Designing a minibinder for a Citrobacter type III secretion chaperone

The binder covers a surface of the Citrobacter type III secretion system chaperone made of a loop with exposed leucine and tryptophan, a short stretch of strand, and an acidic loop and helix.

Target sequence: MDSSTHSTLLLERLFSAYGSPGFTESAENQYILETDNILFYFFDEPEQSELYIQADVAEYTATETTEALIALLKMNHLWDATEGGIIGLSVENNAFTYTYKIQYPLAESDDYDEYLIDLLPEIIRCIQYARSKLSDF

Starting binder, 94 residues: GYHLPPSLRKELTEIQARHLKRLAEEAGVSEAQLEAAEEVLREAVDWALDKFSSAGQVPHFLFRARRRLVKKAKKGLSTVEEFRASMEEMEASQ

Binder helix 1 runs along target H77 to D80, while helix 3 reaches from target W79 to Y115 and D118. All structures and binding effects here are computed, not measured. In each round, a script makes one or two swaps in the parent sequence, the best design so far.

Round 1. L12W+R66N changes a helix 1 leucine lying against target L78 and W79, and a helix 3 arginine paired with target E83. The variant's predicted affinity is far lower than that of the parent sequence. No reliable pose emerges, so contacts cannot explain the loss, though crowding by tryptophan and a missing salt bridge are both plausible.

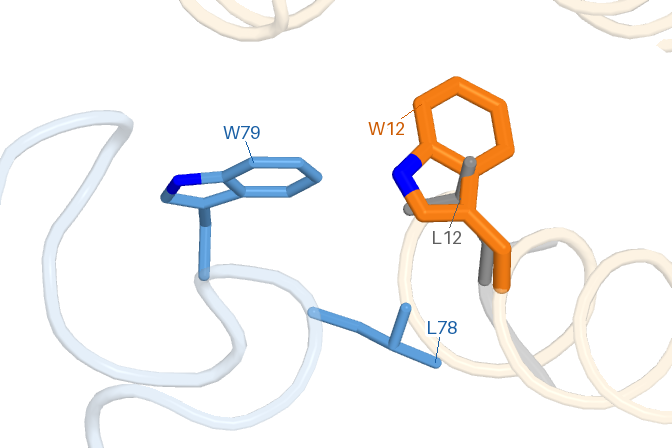
L12W beside target L78 and W79, with the old side chain gray, the new one orange and target residues blue. In every panel, a dashed line is a polar contact in that particular model; a bond that most other predictions lack is treated as absent in the text.

Round 2. I15H+R22I alters helix 1, where I15 touches target L78 and D80, and R22 pairs with target E83 and E122 near R125. Against the parent sequence, the prediction is worse. H15 keeps both neighbors, while I22 leaves the interface. Either swap could be responsible, and new salt bridges from binder R67 and R68 apparently do not compensate.

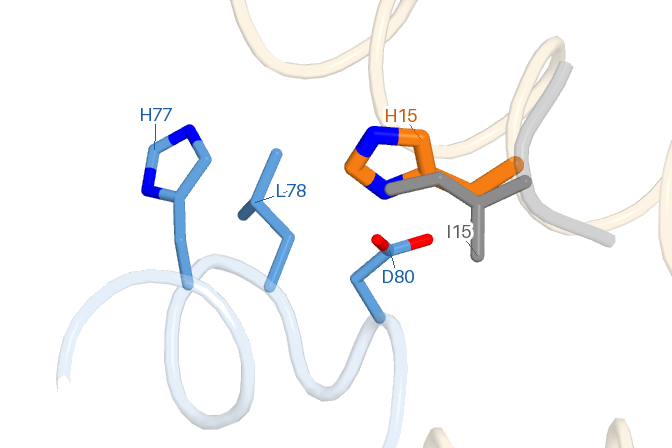
I15H with target H77, L78 and D80.

Round 3. R18N replaces a helix 1 arginine that forms a salt bridge with target D80. Placed in the parent sequence, it shifts predicted binding unfavorably. N18 makes no lasting contact, and binder R22 loses its bridge to target E83. Short, neutral asparagine probably lacks the reach and charge to hold D80.

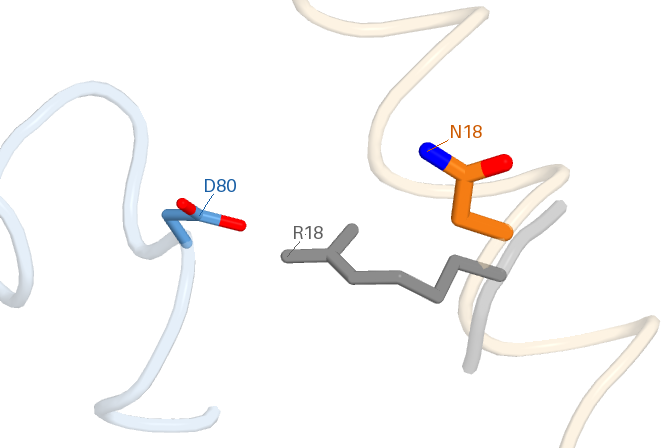
R18N with target D80.

Round 4. R68V changes a helix 3 residue with no stable target partner. If it is applied, binding is expected to stay flat, so the parent sequence stands. Valine meets target Y115, but this nonpolar contact seems to add little.

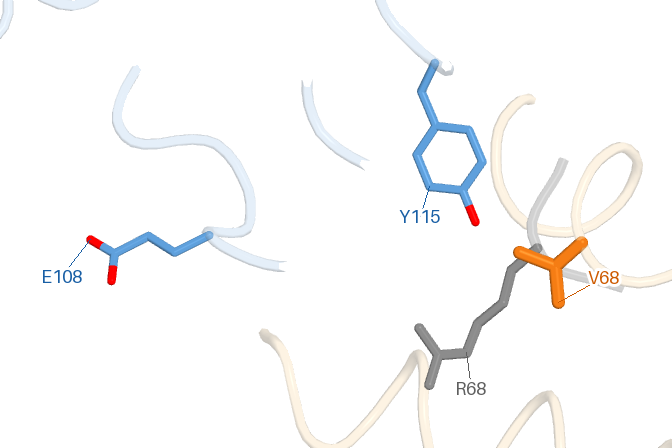
R68V with target E108 and Y115.

Round 5. R18V+R64Y replaces the arginine paired with target D80 and a helix 3 arginine that bridges to target D111 and touches Y115. Modelled affinity is about the same as for the parent sequence, which is kept. V18 loses D80. Y64 lies against target Y112 and Y115, hydrogen bonding to the latter's backbone, and binder H60 gains a bond to target Y100. These gains may offset the loss at position 18.

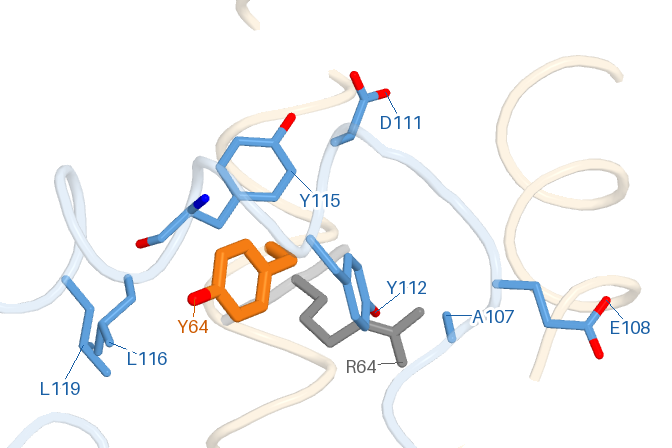
R64Y among target residues including D111, Y112 and Y115.

Round 6. I15Q+F63K changes the isoleucine beside target L78 and D80, and a helix 3 ring resting on target Y115, D118 and L119. The computed result is far worse than for the parent sequence. The pose shifts, with Q15 hydrogen bonding to target D80 and the L78 backbone, and K63 pairing with target E83 and E122. New polar contacts probably cannot replace nonpolar packing, though neither swap is tested alone.

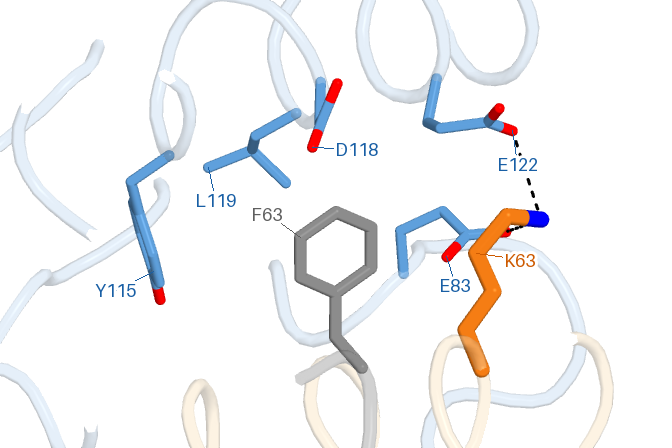
F63K with target E83, Y115, D118, L119 and E122.

Round 7. H60N replaces a helix 3 histidine that touches and hydrogen bonds to target Y115. In the parent sequence, it shifts predicted binding favorably and is carried forward. N60 bonds to both target Y100 and Y115, suggesting that the compact amide fits better between these tyrosines.

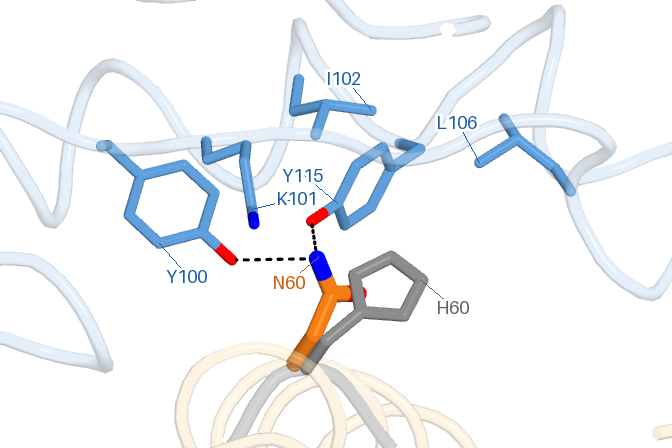
H60N with target residues including Y100 and Y115.

Round 8. E11G+R64L removes a helix 1 glutamate that hydrogen bonds to target H77 and touches L78, and the arginine against target Y115. With both applied, predicted binding stays about flat, and neither is kept. G11 only grazes L78, while L64 retains Y115. New contacts elsewhere, including binder L8 with target L78, may balance the losses.

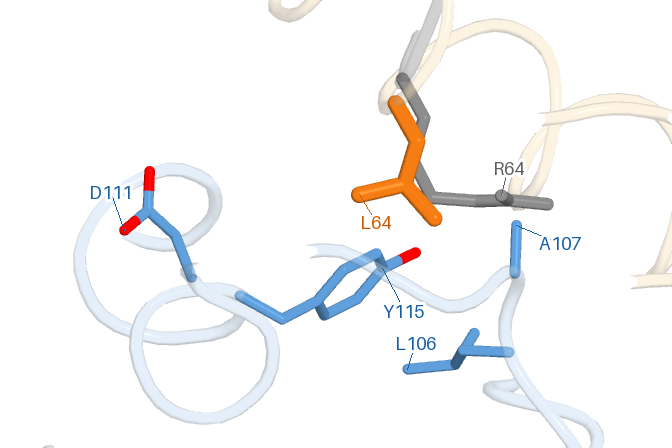
R64L with target L106, A107, D111 and Y115.

Round 9. R18A+R67E replaces arginines paired with target D80 and, from helix 3, target D118. Predicted affinity is far lower than that of the parent sequence. A18 loses contact, and E67 puts a negative charge beside D118. Repulsion probably compounds the loss of the salt bridges.

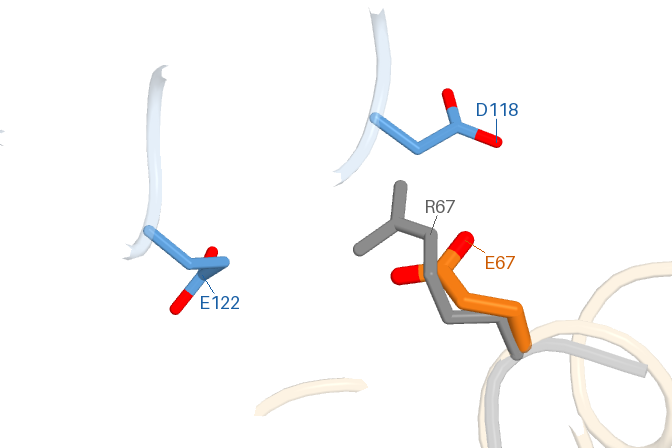
R67E with target D118 and E122.

Round 10. S93A changes a helix 4 serine that only brushes target A107 and E108. The prediction is roughly equivalent to the parent sequence, which stays. Alanine settles against E108, apparently too modest a change to matter.

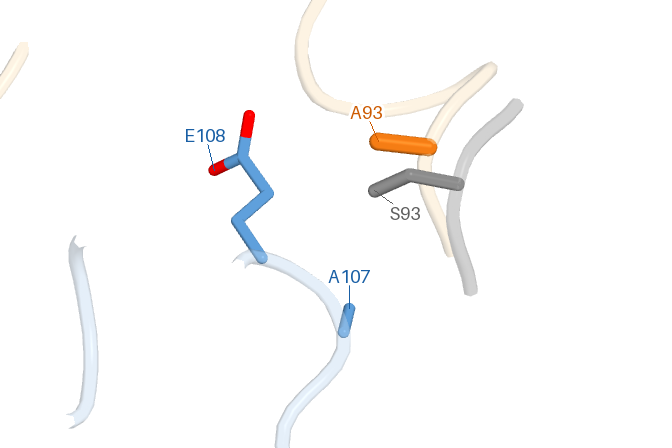
S93A with target A107 and E108.

Round 11. G56H+R67M alters helix 3 at a glycine without a regular partner and at the arginine paired with target D118. Together the swaps shift modelled binding favorably, and both enter the parent sequence. H56 leans on target K101, M67 still touches D118, and the binder A55 backbone bonds to target W79. The credit cannot be divided, but position 67 evidently can do without a positive charge.

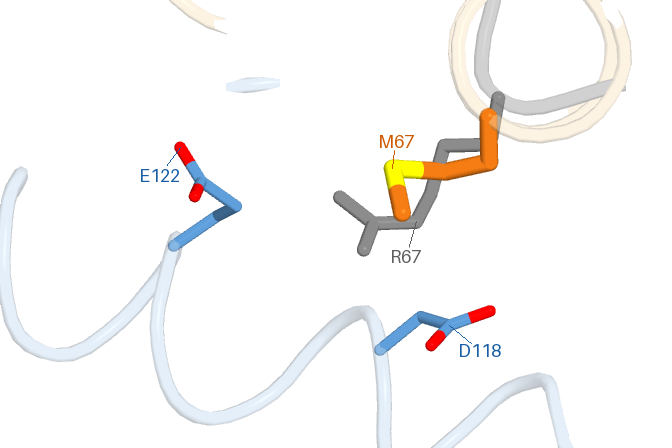
R67M with target D118 and E122.

Round 12. N60H+Q94D changes the asparagine bonded to target Y100 and the K101 backbone, and the terminal glutamine that skims target A107. If the pair is applied, binding is expected to go down. H60 returns to target Y115, D94 still skims A107, and binder R64 and R68 lose salt bridges. This agrees with round 7, although added negative charge near the acidic loop may contribute.

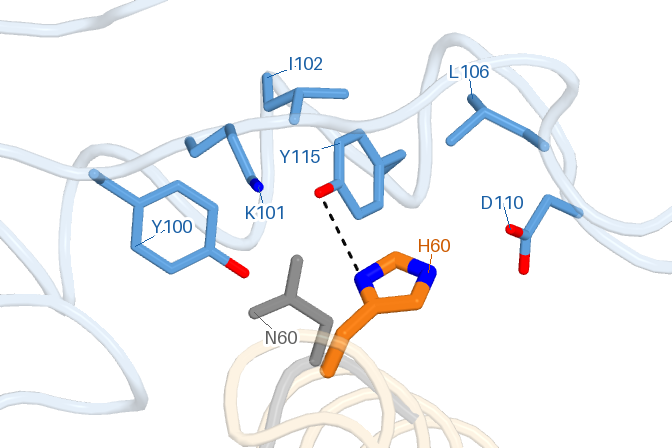
N60H with target residues including Y100, K101 and Y115.

Round 13. L8Q+P59M replaces a helix 1 leucine in faint contact with target H77 and L78, and a helix 3 proline against target W79 and G84. Predicted affinity is higher, and this variant becomes the parent sequence. Q8 rests on L78, and M59 keeps proline's partners. Binder S54 and Q57 engage target Q103, while binder L12 loses L78 and V58 loses W79. The start of helix 3 may reseat more comfortably, but either swap could supply the gain.

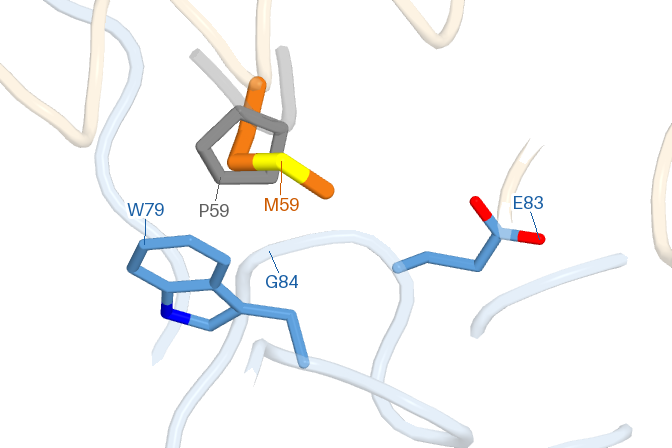
P59M with target W79, E83 and G84.

Round 14. R18M+Q57I changes the arginine holding target D80 by side chain and backbone, and a helix 3 glutamine against target Q103. Compared with the parent sequence, the prediction is worse. I57 keeps Q103, but M18 hardly reaches D80, and binder R64 loses target D111 and Y112. Given round 3, the missing D80 bridge is a likely cause.

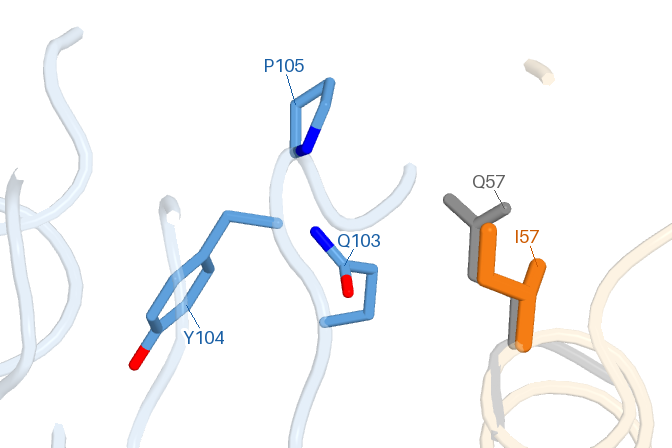
Q57I with target Q103, Y104 and P105.

Round 15. M90E replaces a helix 4 methionine lying against target A107 and S109. In the parent sequence, it shifts computed binding unfavorably. E90 keeps only A107, and binder S54 and R64 lose hydrogen bonds. A carboxylate probably suits this loop poorly, since it includes target E108, D110 and D111.

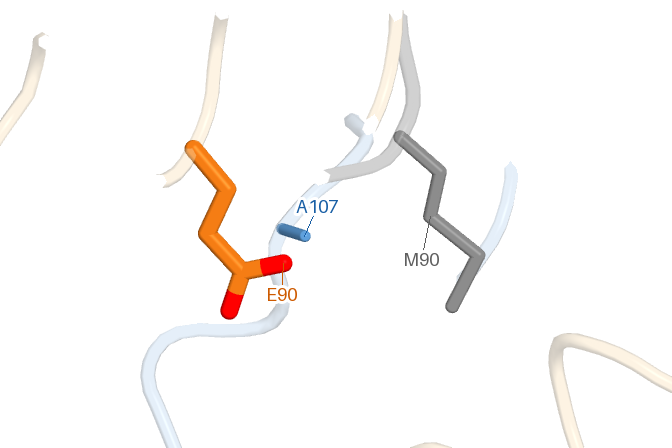
M90E beside target A107, with the old binder laid onto the new pose.

Round 16. R22E reverses a helix 1 charge that pairs with target E122 but lies near target R125. If it is applied, predicted binding stays about flat, and the parent sequence is retained. E22 has no persistent contact, so lost attraction and relieved repulsion may cancel. This hints that I15H caused the decline in round 2.

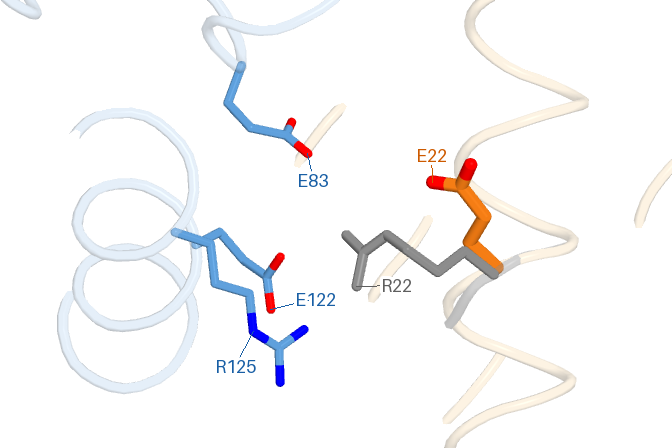
R22E with target E83, E122 and R125.

Round 17. I15V shortens the helix 1 side chain touching target D80. Modelled affinity is about the same, and the parent sequence stays. Valine preserves the contact, suggesting that a smaller branched, nonpolar residue suffices.

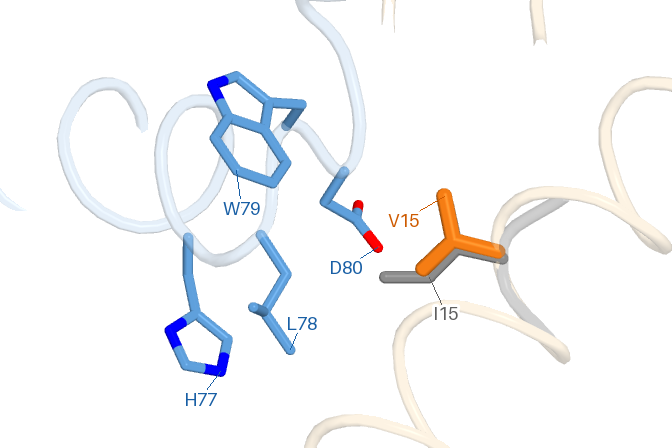
I15V with target H77, L78, W79 and D80.

The best design comes from round 13. It carries L8Q+G56H+P59M+H60N+R67M and is predicted to bind far better than the start, with a confidently modelled interface.

Final binder: GYHLPPSQRKELTEIQARHLKRLAEEAGVSEAQLEAAEEVLREAVDWALDKFSSAHQVMNFLFRARMRLVKKAKKGLSTVEEFRASMEEMEASQ

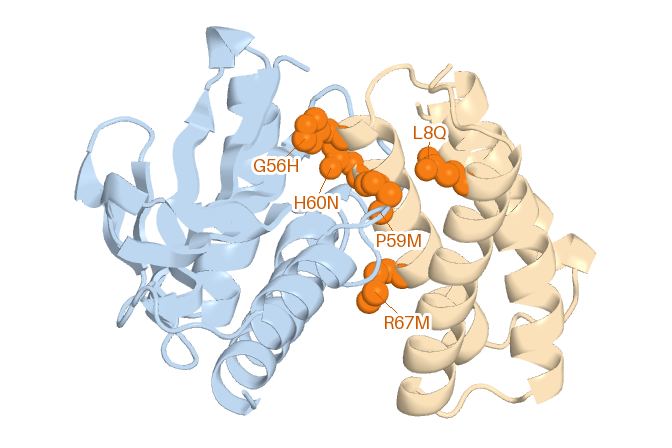
The final complex, with the target pale blue, the binder pale orange and side chains that differ from the start as orange spheres.

The predictions favor a binder that joins the target's loops, strand and helix. The clearest preferences are asparagine at binder position 60, between target Y100 and Y115; arginine at 18, paired with target D80; and methionine rather than glutamate at 90. Paired swaps suggest keeping leucine at 12 beside target W79, a branched nonpolar residue at 15, and phenylalanine at 63 against the target helix. Binder H56 with M67, and Q8 with M59, are supported only as pairs. Binder positions 22, 64, 68 and 93 appear tolerant in the settings tested. The predictions discourage acidic side chains facing target D118 or the acidic loop and, more tentatively, extra bulk at binder position 12 or trading nonpolar packing at 15 and 63 for polar contacts.